# Designing a minibinder against a bacterial mobilization protein

A tryptophan in a loop between helices marks this site on a bacterial mobilization protein. Around it lies a strip of methionines and other nonpolar residues, with lysine and arginine toward one end and glutamate toward the other. The structures and outcomes described here are computed expectations, and real binding may differ.

Target sequence: MAKAAERLAKLEEQRARINAEIQRVRAREQQQERKNETRRKVLVGAWMMGKVQSGEWPEQKLIEAMDSYLERDHDRALFGLPPIQPQPQQQPEHVQYSQEVQNGE

Starting binder: SNMTEKEKKLQEAIIYTAIVIVMAKNYYDALKEQIKNEKEDIAEDGDPSEDAKEELKNLQETKKKIKKMIEKLEKEYKELKAQA

Structure prediction before any mutation:
């Protein structure tokens, strides 16, 4: 019994060390993926801001893109775009950060 | 209802400024996190390269410029909204 118990304790200690190493490897992989995601956001952000600042995306092009893209009147109101169709619907709650005037009349 | 040309240009400036503010803020947030990651990497490295230090410096300068741009854009946005 004493020798079998000692062997089991050693095996359990080895298992714990292996499990801890597996968790460290997984954590490093997850952290690296989060860092990669952040780097992608920086690169895309730099690219988009570069297009805006260079004039490749002039004011009218951005407005037209959003005008053609946004379909819901509630979403359009967030940017101050007029509704697509005048309807007797309830207006959404006003947008906090923009304080925009509802342009639906 | 039809808007005057002056009212239409004001509305377009508001829409554009709102779009660019969001783009700039998303970029700013990404820059903050990247700077944090780069600082962590440099702190973990016993011998960080000059390229890593220069990249961190460039990120910090870019973040500073974008923050100033956001502040300017938000001021312009408020002024435009006050005219509407």
């Amino acid at each position: 019994m004493a020798k079998a118990a000692e062997r089991l304790a050693k095996l359990e200690e080895q298992r714990a060390r292996i499990n801890a190493e597996i968790q460290r490897v997984r954590a490093r992989e997850q952290q690296q993926e989060r860092k990669n995601e952040t780097r992608r956001k920086v690169l895309v952000g730099a690219w988009m801001m570069g297009k805006v600042q260079s004039g490749e995306w002039p004011e009218q092009k951005l407005i037209e893109a959003m005008d053609s893209y946004l379909e819901r009147d509630h979403d359009r109101a967030l940017f101050g775009l007029p509704p697509i169709q005048p309807q007797p619907q309830q207006q959404p709650e006003h947008v906090q950060y923009s304080q925009e005037v509802q342009n639906g009349e | 209802s039809n808007m005057t040309e002056k009212e239409k240009k004001l509305q377009e400036a508001i829409i554009y400024t709102a779009i660019v503010i969001v783009m700039a803020k998303n970029y700013y947030d990404a820059l903050k996190e990247q700077i944090k990651n780069e600082k962590e990497d440099i702190a973990e490295d016993g011998d960080p390269s000059e390229d890593a230090k220069e990249e961190l410096k460039n990120l910090q300068e870019t973040k500073k410029k974008i923050k100033k741009m956001i502040e300017k854009l938000e001021k312009e946005y408020k002024e435009l909204k006050a005219q509407a």

The 84-residue binder began with its first helix along the strip, while its second helix reached the target's R39 and M49. Each trial replaced binder residues in the best design so far and was judged against that design.

## Trial 1: A24Y

The binder's A24 rested against the target's M49, and replacing it with tyrosine was predicted to be neutral. Y24 still touched M49 and the binder's M23 gained a contact there, but its V20 lost V52 and its M69 lost M49. The ring seems to have traded contacts without adding value, and alanine stayed.

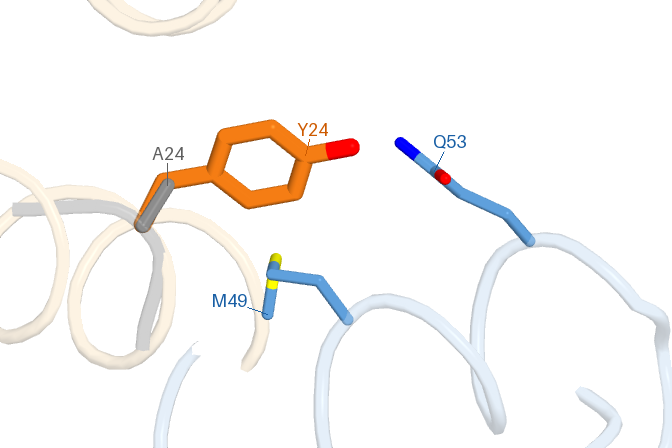
A24Y beside the target's M49 and Q53, with the old side chain gray, the new one orange and target residues blue. Throughout, dashed lines are the polar contacts of just the one model drawn; only those that persist from model to model count as bonds in the text.

## Trial 2: L31F

Phenylalanine replaced the binder's L31, which only grazed the target's V42. The variant ranked lower and was dropped. F31 made firmer contact with V42, but the salt bridge from the binder's E55 to the target's R39 disappeared. The larger ring may have cost more in that charge pair than it earned in packing.

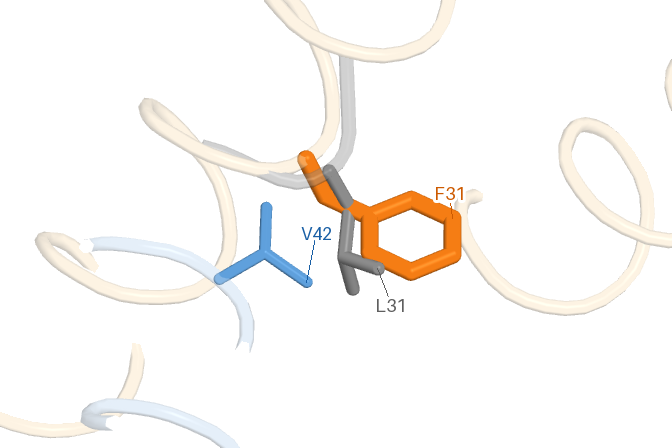
L31F next to the target's V42.

## Trial 3: Q11T, Q34I and M69Q

The binder's Q11 hydrogen-bonded to the backbone of the target's G80, while Q34 lay against V42 and M69 against M49. Replacing them with threonine, isoleucine and glutamine was predicted to be strongly deleterious. No reliable binding pose emerged, so the damage could not be traced to any one replacement.

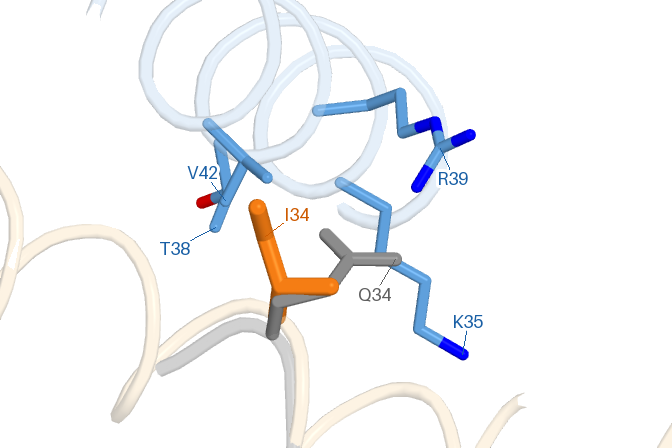
Q34I overlaid on the earlier pose, near the target's K35, T38, R39 and V42.

## Trial 4: I19V and K81M

Valine replaced the binder's I19, which nestled among the target's L62, M66 and F79, and methionine replaced its K81, which had no lasting target contact. Predicted binding was much weaker. V19 kept M66 and F79 but lost L62, while M81 stayed off the interface. Valine is one carbon shorter and probably underfilled this hydrophobic patch, though it was not tested alone.

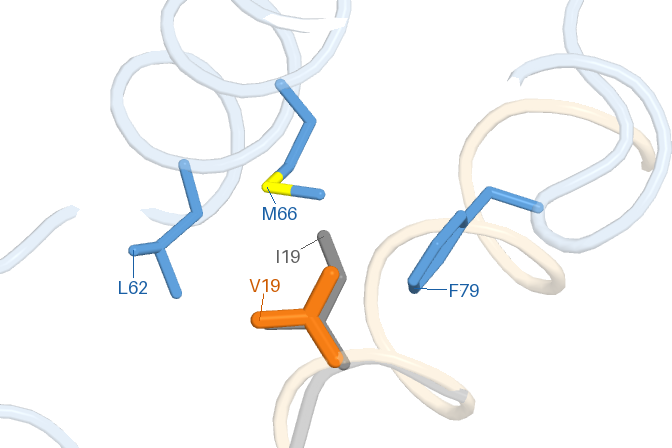
I19V among the target's L62, M66 and F79.

## Trial 5: V20Y, A30E and E40D

The binder's V20 touched the target's V52, A30 sat against K41 and V42, and E40 brushed Q31 and K35. With tyrosine, glutamate and aspartate in their places, the design ranked far lower. Its placement on the target became uncertain. Crowding at position 20 or a partly buried charge at 30 could explain this, but the shorter acid at 40 could not be excluded.

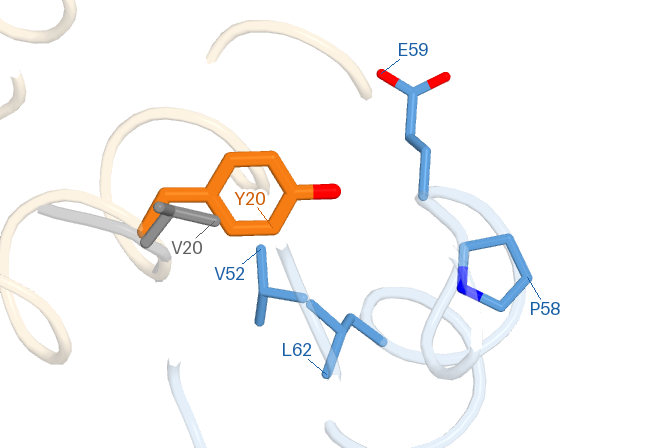
V20Y overlaid on the earlier pose, with the target's V52, P58, E59 and L62.

## Trial 6: I66M

The binder's I66, on the second helix, had no consistent contact with the target. Methionine there was predicted to be beneficial, and the variant became the best design so far. The new side chain reached the target's M49. Being longer, unbranched and flexible, it probably bridged a gap that isoleucine could not.

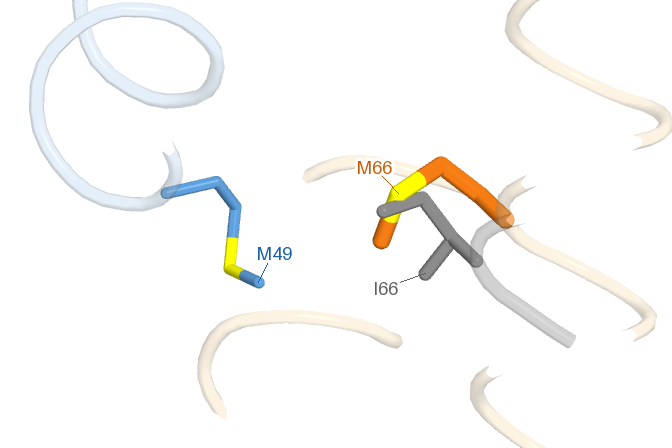
I66M beside the target's M49.

## Trial 7: E12D and D29N

Aspartate replaced the binder's E12, which lay against the target's I63 and close to the like charge of E59. Asparagine replaced its D29, which made no steady target contact. The pair was computed to be favorable, and both were carried forward. D12 kept I63 without the close approach to E59, and N29 remained off the interface. Reduced repulsion is a plausible reason, although neither replacement was isolated.

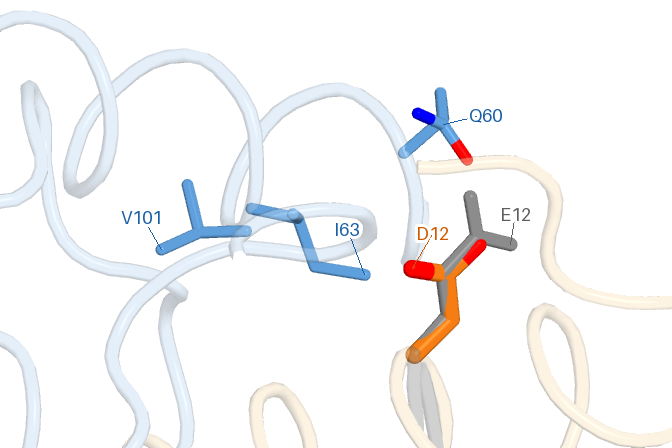
E12D with the target's Q60, I63 and V101.

## Trial 8: I15M, M23F and Y27Q

Methionine, phenylalanine and glutamine replaced residues along the binder's first helix. I15 had touched the target's I63, G80 and L81; M23 had met M48, M49, V52 and W57; and Y27 had covered V42, G45, A46 and M49. The combination was predicted to be very harmful, and no dependable pose remained. Reshaping so much of the nonpolar face at once probably spoiled its fit.

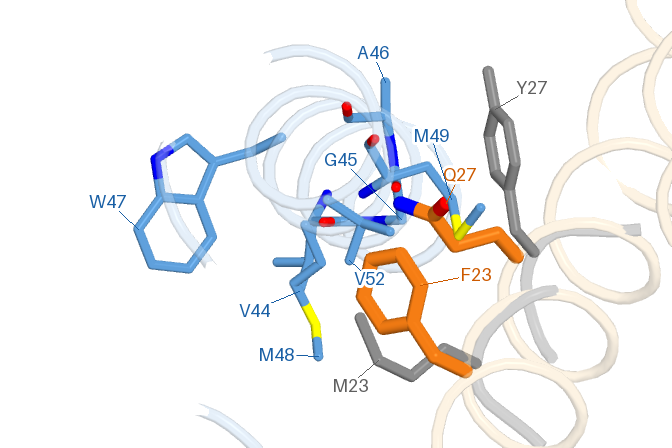
M23F and Y27Q overlaid on the earlier pose, along the target's V44 to M49 and V52.

## Trial 9: A24D and E55L

Aspartate replaced the binder's A24, next to the target's M49, and leucine replaced E55, the salt-bridge partner of R39. The variant ranked much lower and could not be placed with confidence. Either change might be responsible: one put a charge against a nonpolar side chain, and the other removed the charge facing an arginine.

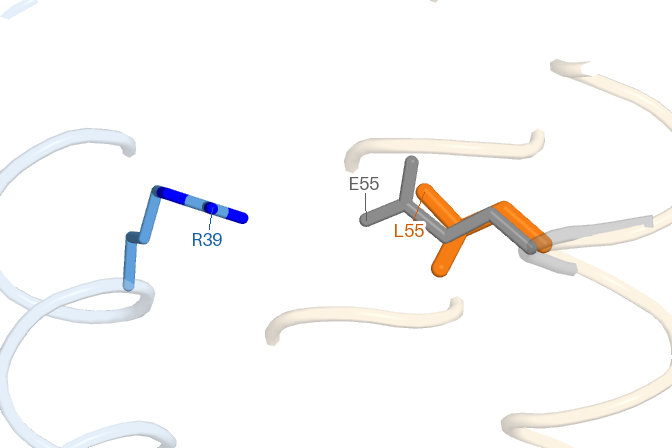
E55L overlaid on the earlier pose, opposite the target's R39.

## Trial 10: M69K

Lysine replaced the binder's M69, which leaned on the target's M49. This was predicted to be harmless, but it brought no gain and was not adopted here. K69 left M49 and only skimmed Q53. The old contact was apparently dispensable, perhaps because the binder's M66 now also covered M49.

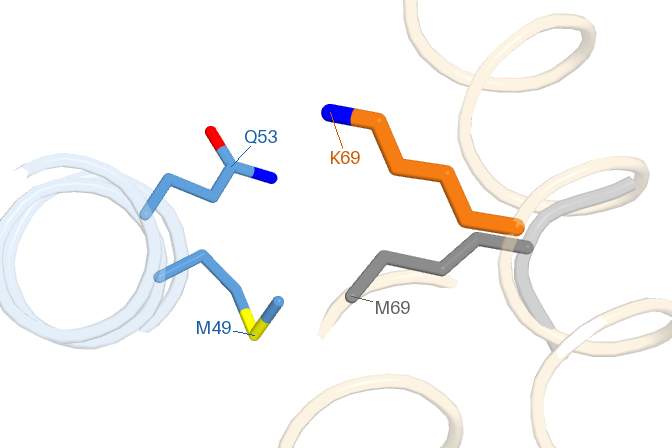
M69K near the target's M49 and Q53.

## Trial 11: Q11R and A13F

The binder's Q11, hydrogen-bonded to the target's G80 backbone, became arginine, and A13, in light contact with E59, became phenylalanine. Predicted binding was weaker. R11 merely brushed G80 and P82, while F13 formed a backbone hydrogen bond to E59. Such a bond needs no aromatic ring, so the added bulk may have offered little, but the two effects were not separated.

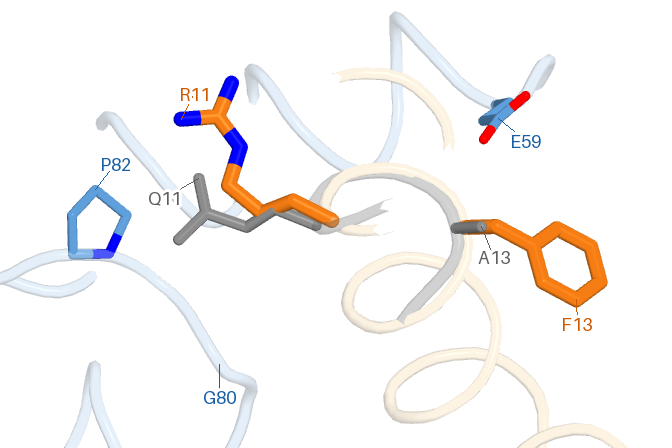
Q11R and A13F with the target's E59, G80 and P82.

## Trial 12: E40W

Tryptophan replaced the binder's E40, which made only glancing contact with the target's Q31 and K35. This was computed to be highly unfavorable, leaving no trustworthy pose. The faint original contacts did not explain so large an effect. A bulky, uncharged ring may be a poor match for this polar, positively charged end of the site.

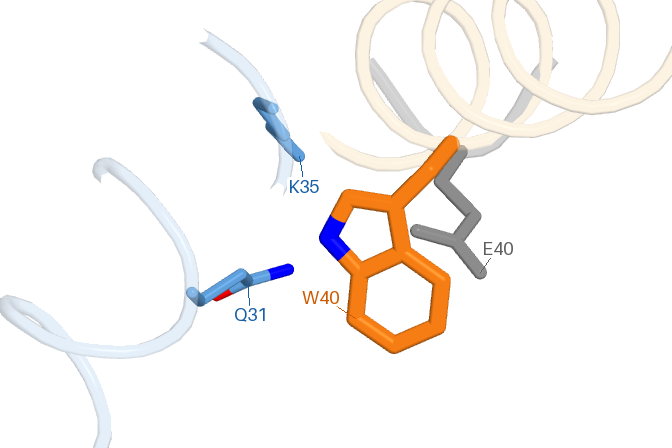
E40W overlaid on the earlier pose, by the target's Q31 and K35.

## Trial 13: Y27F and E40D

The binder's Y27, spread over the target's V42, G45, A46 and M49, became phenylalanine, and E40, at the fringe of Q31 and K35, became aspartate. The design ranked far lower. F27 kept the same partners, whereas D40 lost touch with the target. Every variant that replaced E40 fared badly, suggesting that glutamate's reach and charge both mattered, though the missing tyrosine hydroxyl may also have contributed.

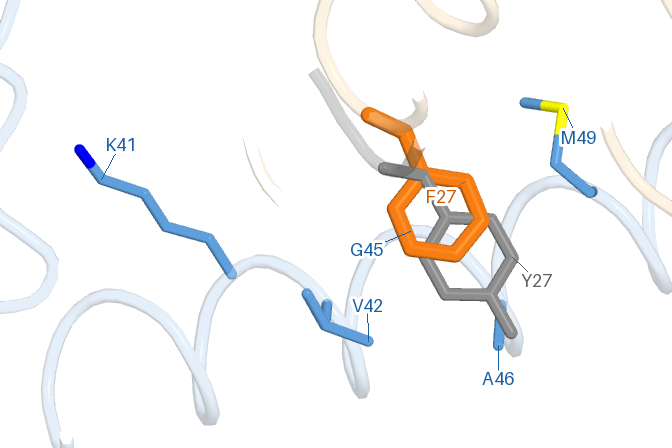
Y27F over the target's K41, V42, G45, A46 and M49.

## Trial 14: S1T, A18L and E55Q

Threonine replaced the binder's S1, which had no steady target contact; leucine replaced A18, which grazed the target's F79; and glutamine replaced E55, paired with R39. Together they were predicted to be strongly deleterious.

T1 and L18 made no lasting contacts, and Q55 only brushed R39. The binder's Q11 also lost its bond to G80, and I15 came away from G80 and L81. Leucine may have pushed the helix off that loop while the neutral amide gave up the salt bridge.

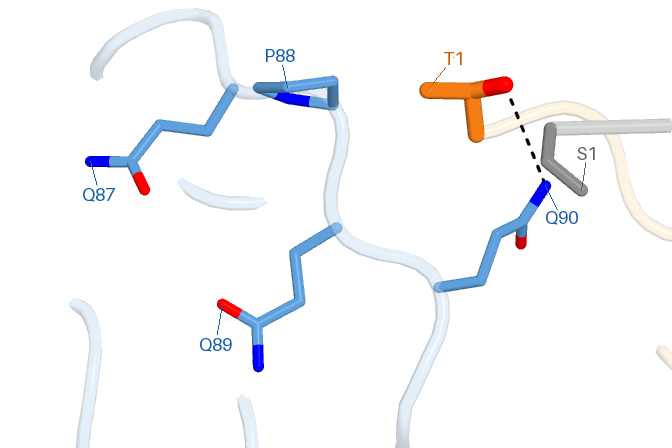
S1T with the old binder overlaid on the new pose, near the target's Q87, P88, Q89 and Q90.

## Trial 15: K6A, N26F and M69K

Alanine and phenylalanine replaced the binder's K6 and N26, neither in steady contact with the target, and lysine replaced M69, which touched the target's M49. The variant ranked higher, and all three replacements entered the best design so far.

F26 settled against the target's K41, G45 and M48. A6 stayed clear, K69 skimmed Q53, and the binder's Q11 lost its bond to G80. Since M69K alone had been neutral, the ring was the likeliest source of the gain. Glycine has no side chain, so G45 leaves a shallow hollow on its helix that a flat ring can cover.

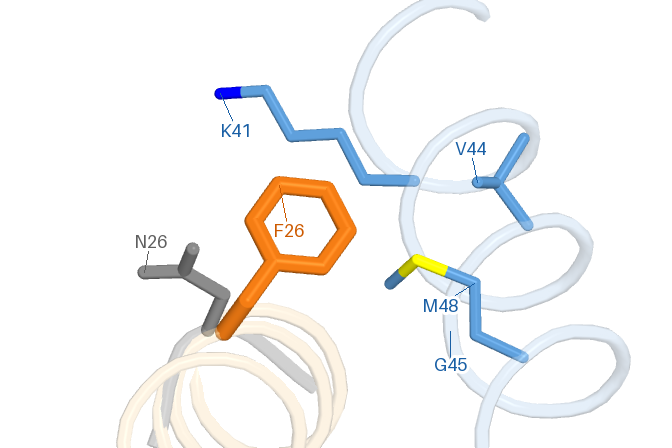
N26F against the target's K41, V44, G45 and M48.

## Trial 16: A30I

Isoleucine replaced the binder's A30, which sat against the target's K41 and V42. The change was predicted to be harmful and was not kept. I30 held the same partners, the binder's Q11 regained G80, and its E40 formed a salt bridge with K35. However, F26 lost K41, G45 and M48. The branched side chain, one helical turn away, probably crowded the ring out, and the polar gains did not compensate.

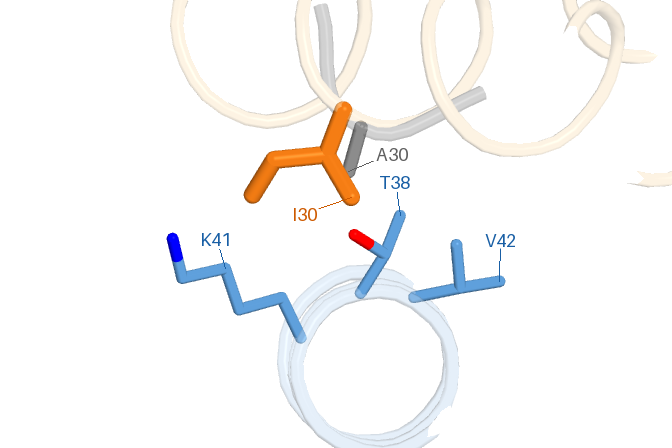
A30I beside the target's T38, K41 and V42.

## Trial 17: A13V, M23L and A30M

Valine, leucine and methionine replaced the binder's A13, M23 and A30. A13 had a backbone hydrogen bond to the target's E59, M23 touched M48, V52 and W57, and A30 met K41 and V42. Predicted binding was far weaker.

The binder shifted, leaving V13 grazing E59, L23 on M48 alone and M30 on K41 alone. Its F26 lost G45 and M48, and its M66 lost M49. Leucine's shorter reach and renewed crowding at position 30 were both plausible causes.

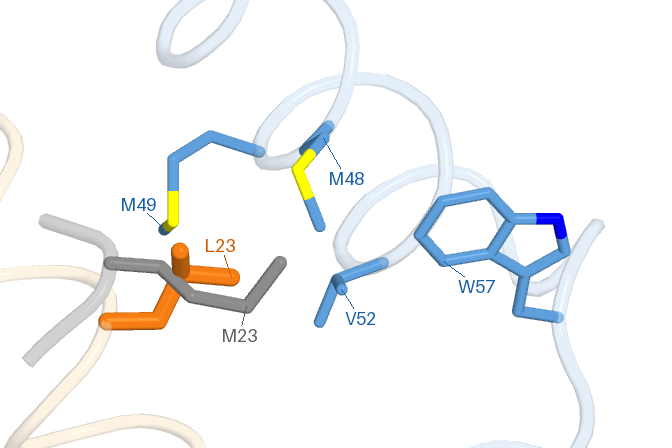
M23L with the target's M48, M49, V52 and W57.

## Trial 18: F26N

The binder's F26, lying on the target's K41, G45 and M48, was returned to asparagine. The variant ranked lower, so phenylalanine stayed. N26 made no steady target contact. This single replacement isolated the ring's contribution and supported the inference that it drove the gain in trial 15.

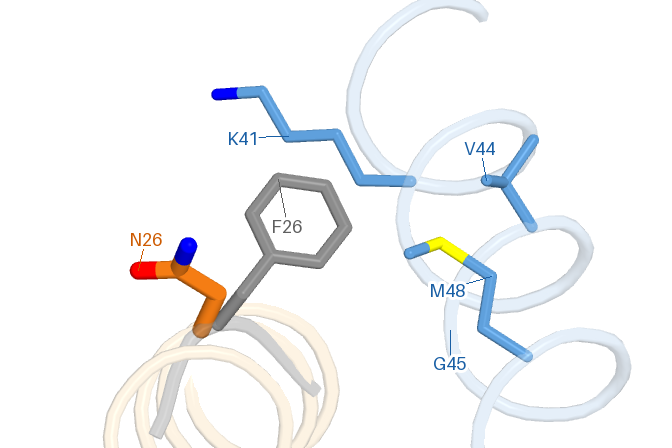
F26N near the target's K41, V44, G45 and M48.

## What this target wants from a binder

The best design overall came from trial 15 and carried K6A, E12D, N26F, D29N, I66M and M69K. It ranked far higher than the start, with a confidently predicted interface.

Final binder: SNMTEAEKKLQDAIIYTAIVIVMAKFYYNALKEQIKNEKEDIAEDGDPSEDAKEELKNLQETKKKMKKKIEKLEKEYKELKAQA

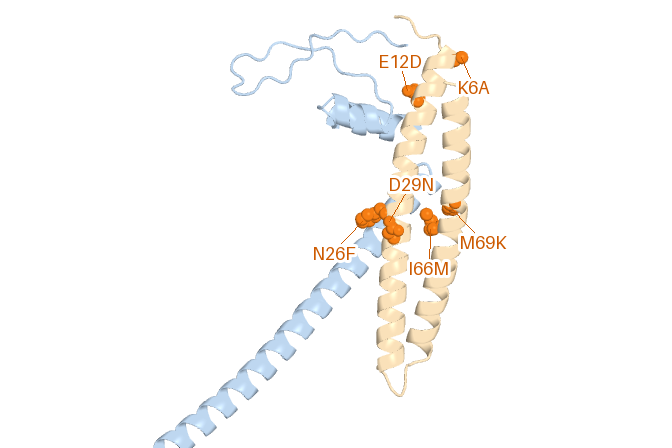
The final complex, with the target pale blue, the binder pale orange and side chains that differ from the start as orange spheres.

The predictions favor a continuous nonpolar face on the binder's first helix. I15, Y16 and I19 covered the target's patch around L62, I63 and F79, while V20 met V52 and the long, flexible M23 reached M48, V52 and W57. Aromatic F26 and Y27 lay over the target's G45, and a methionine at binder position 66 extended the cover to M49. The additions at 26 and 66 had the clearest support, since each was tested alone.

At the polar end, the predictions favor binder acids: D41 facing the target's K35, E55 facing R39, and glutamate retained at 40. Near the target's E59, the shorter aspartate appeared preferable at binder position 12. Position 69 tolerated lysine, and position 24 tolerated tyrosine.

The changes to avoid are added bulk at binder positions 30 and 31 and replacement of E40. Combined replacements also argued, less directly, against shortening I19 or M23, neutralizing E55, or placing a charge at position 24.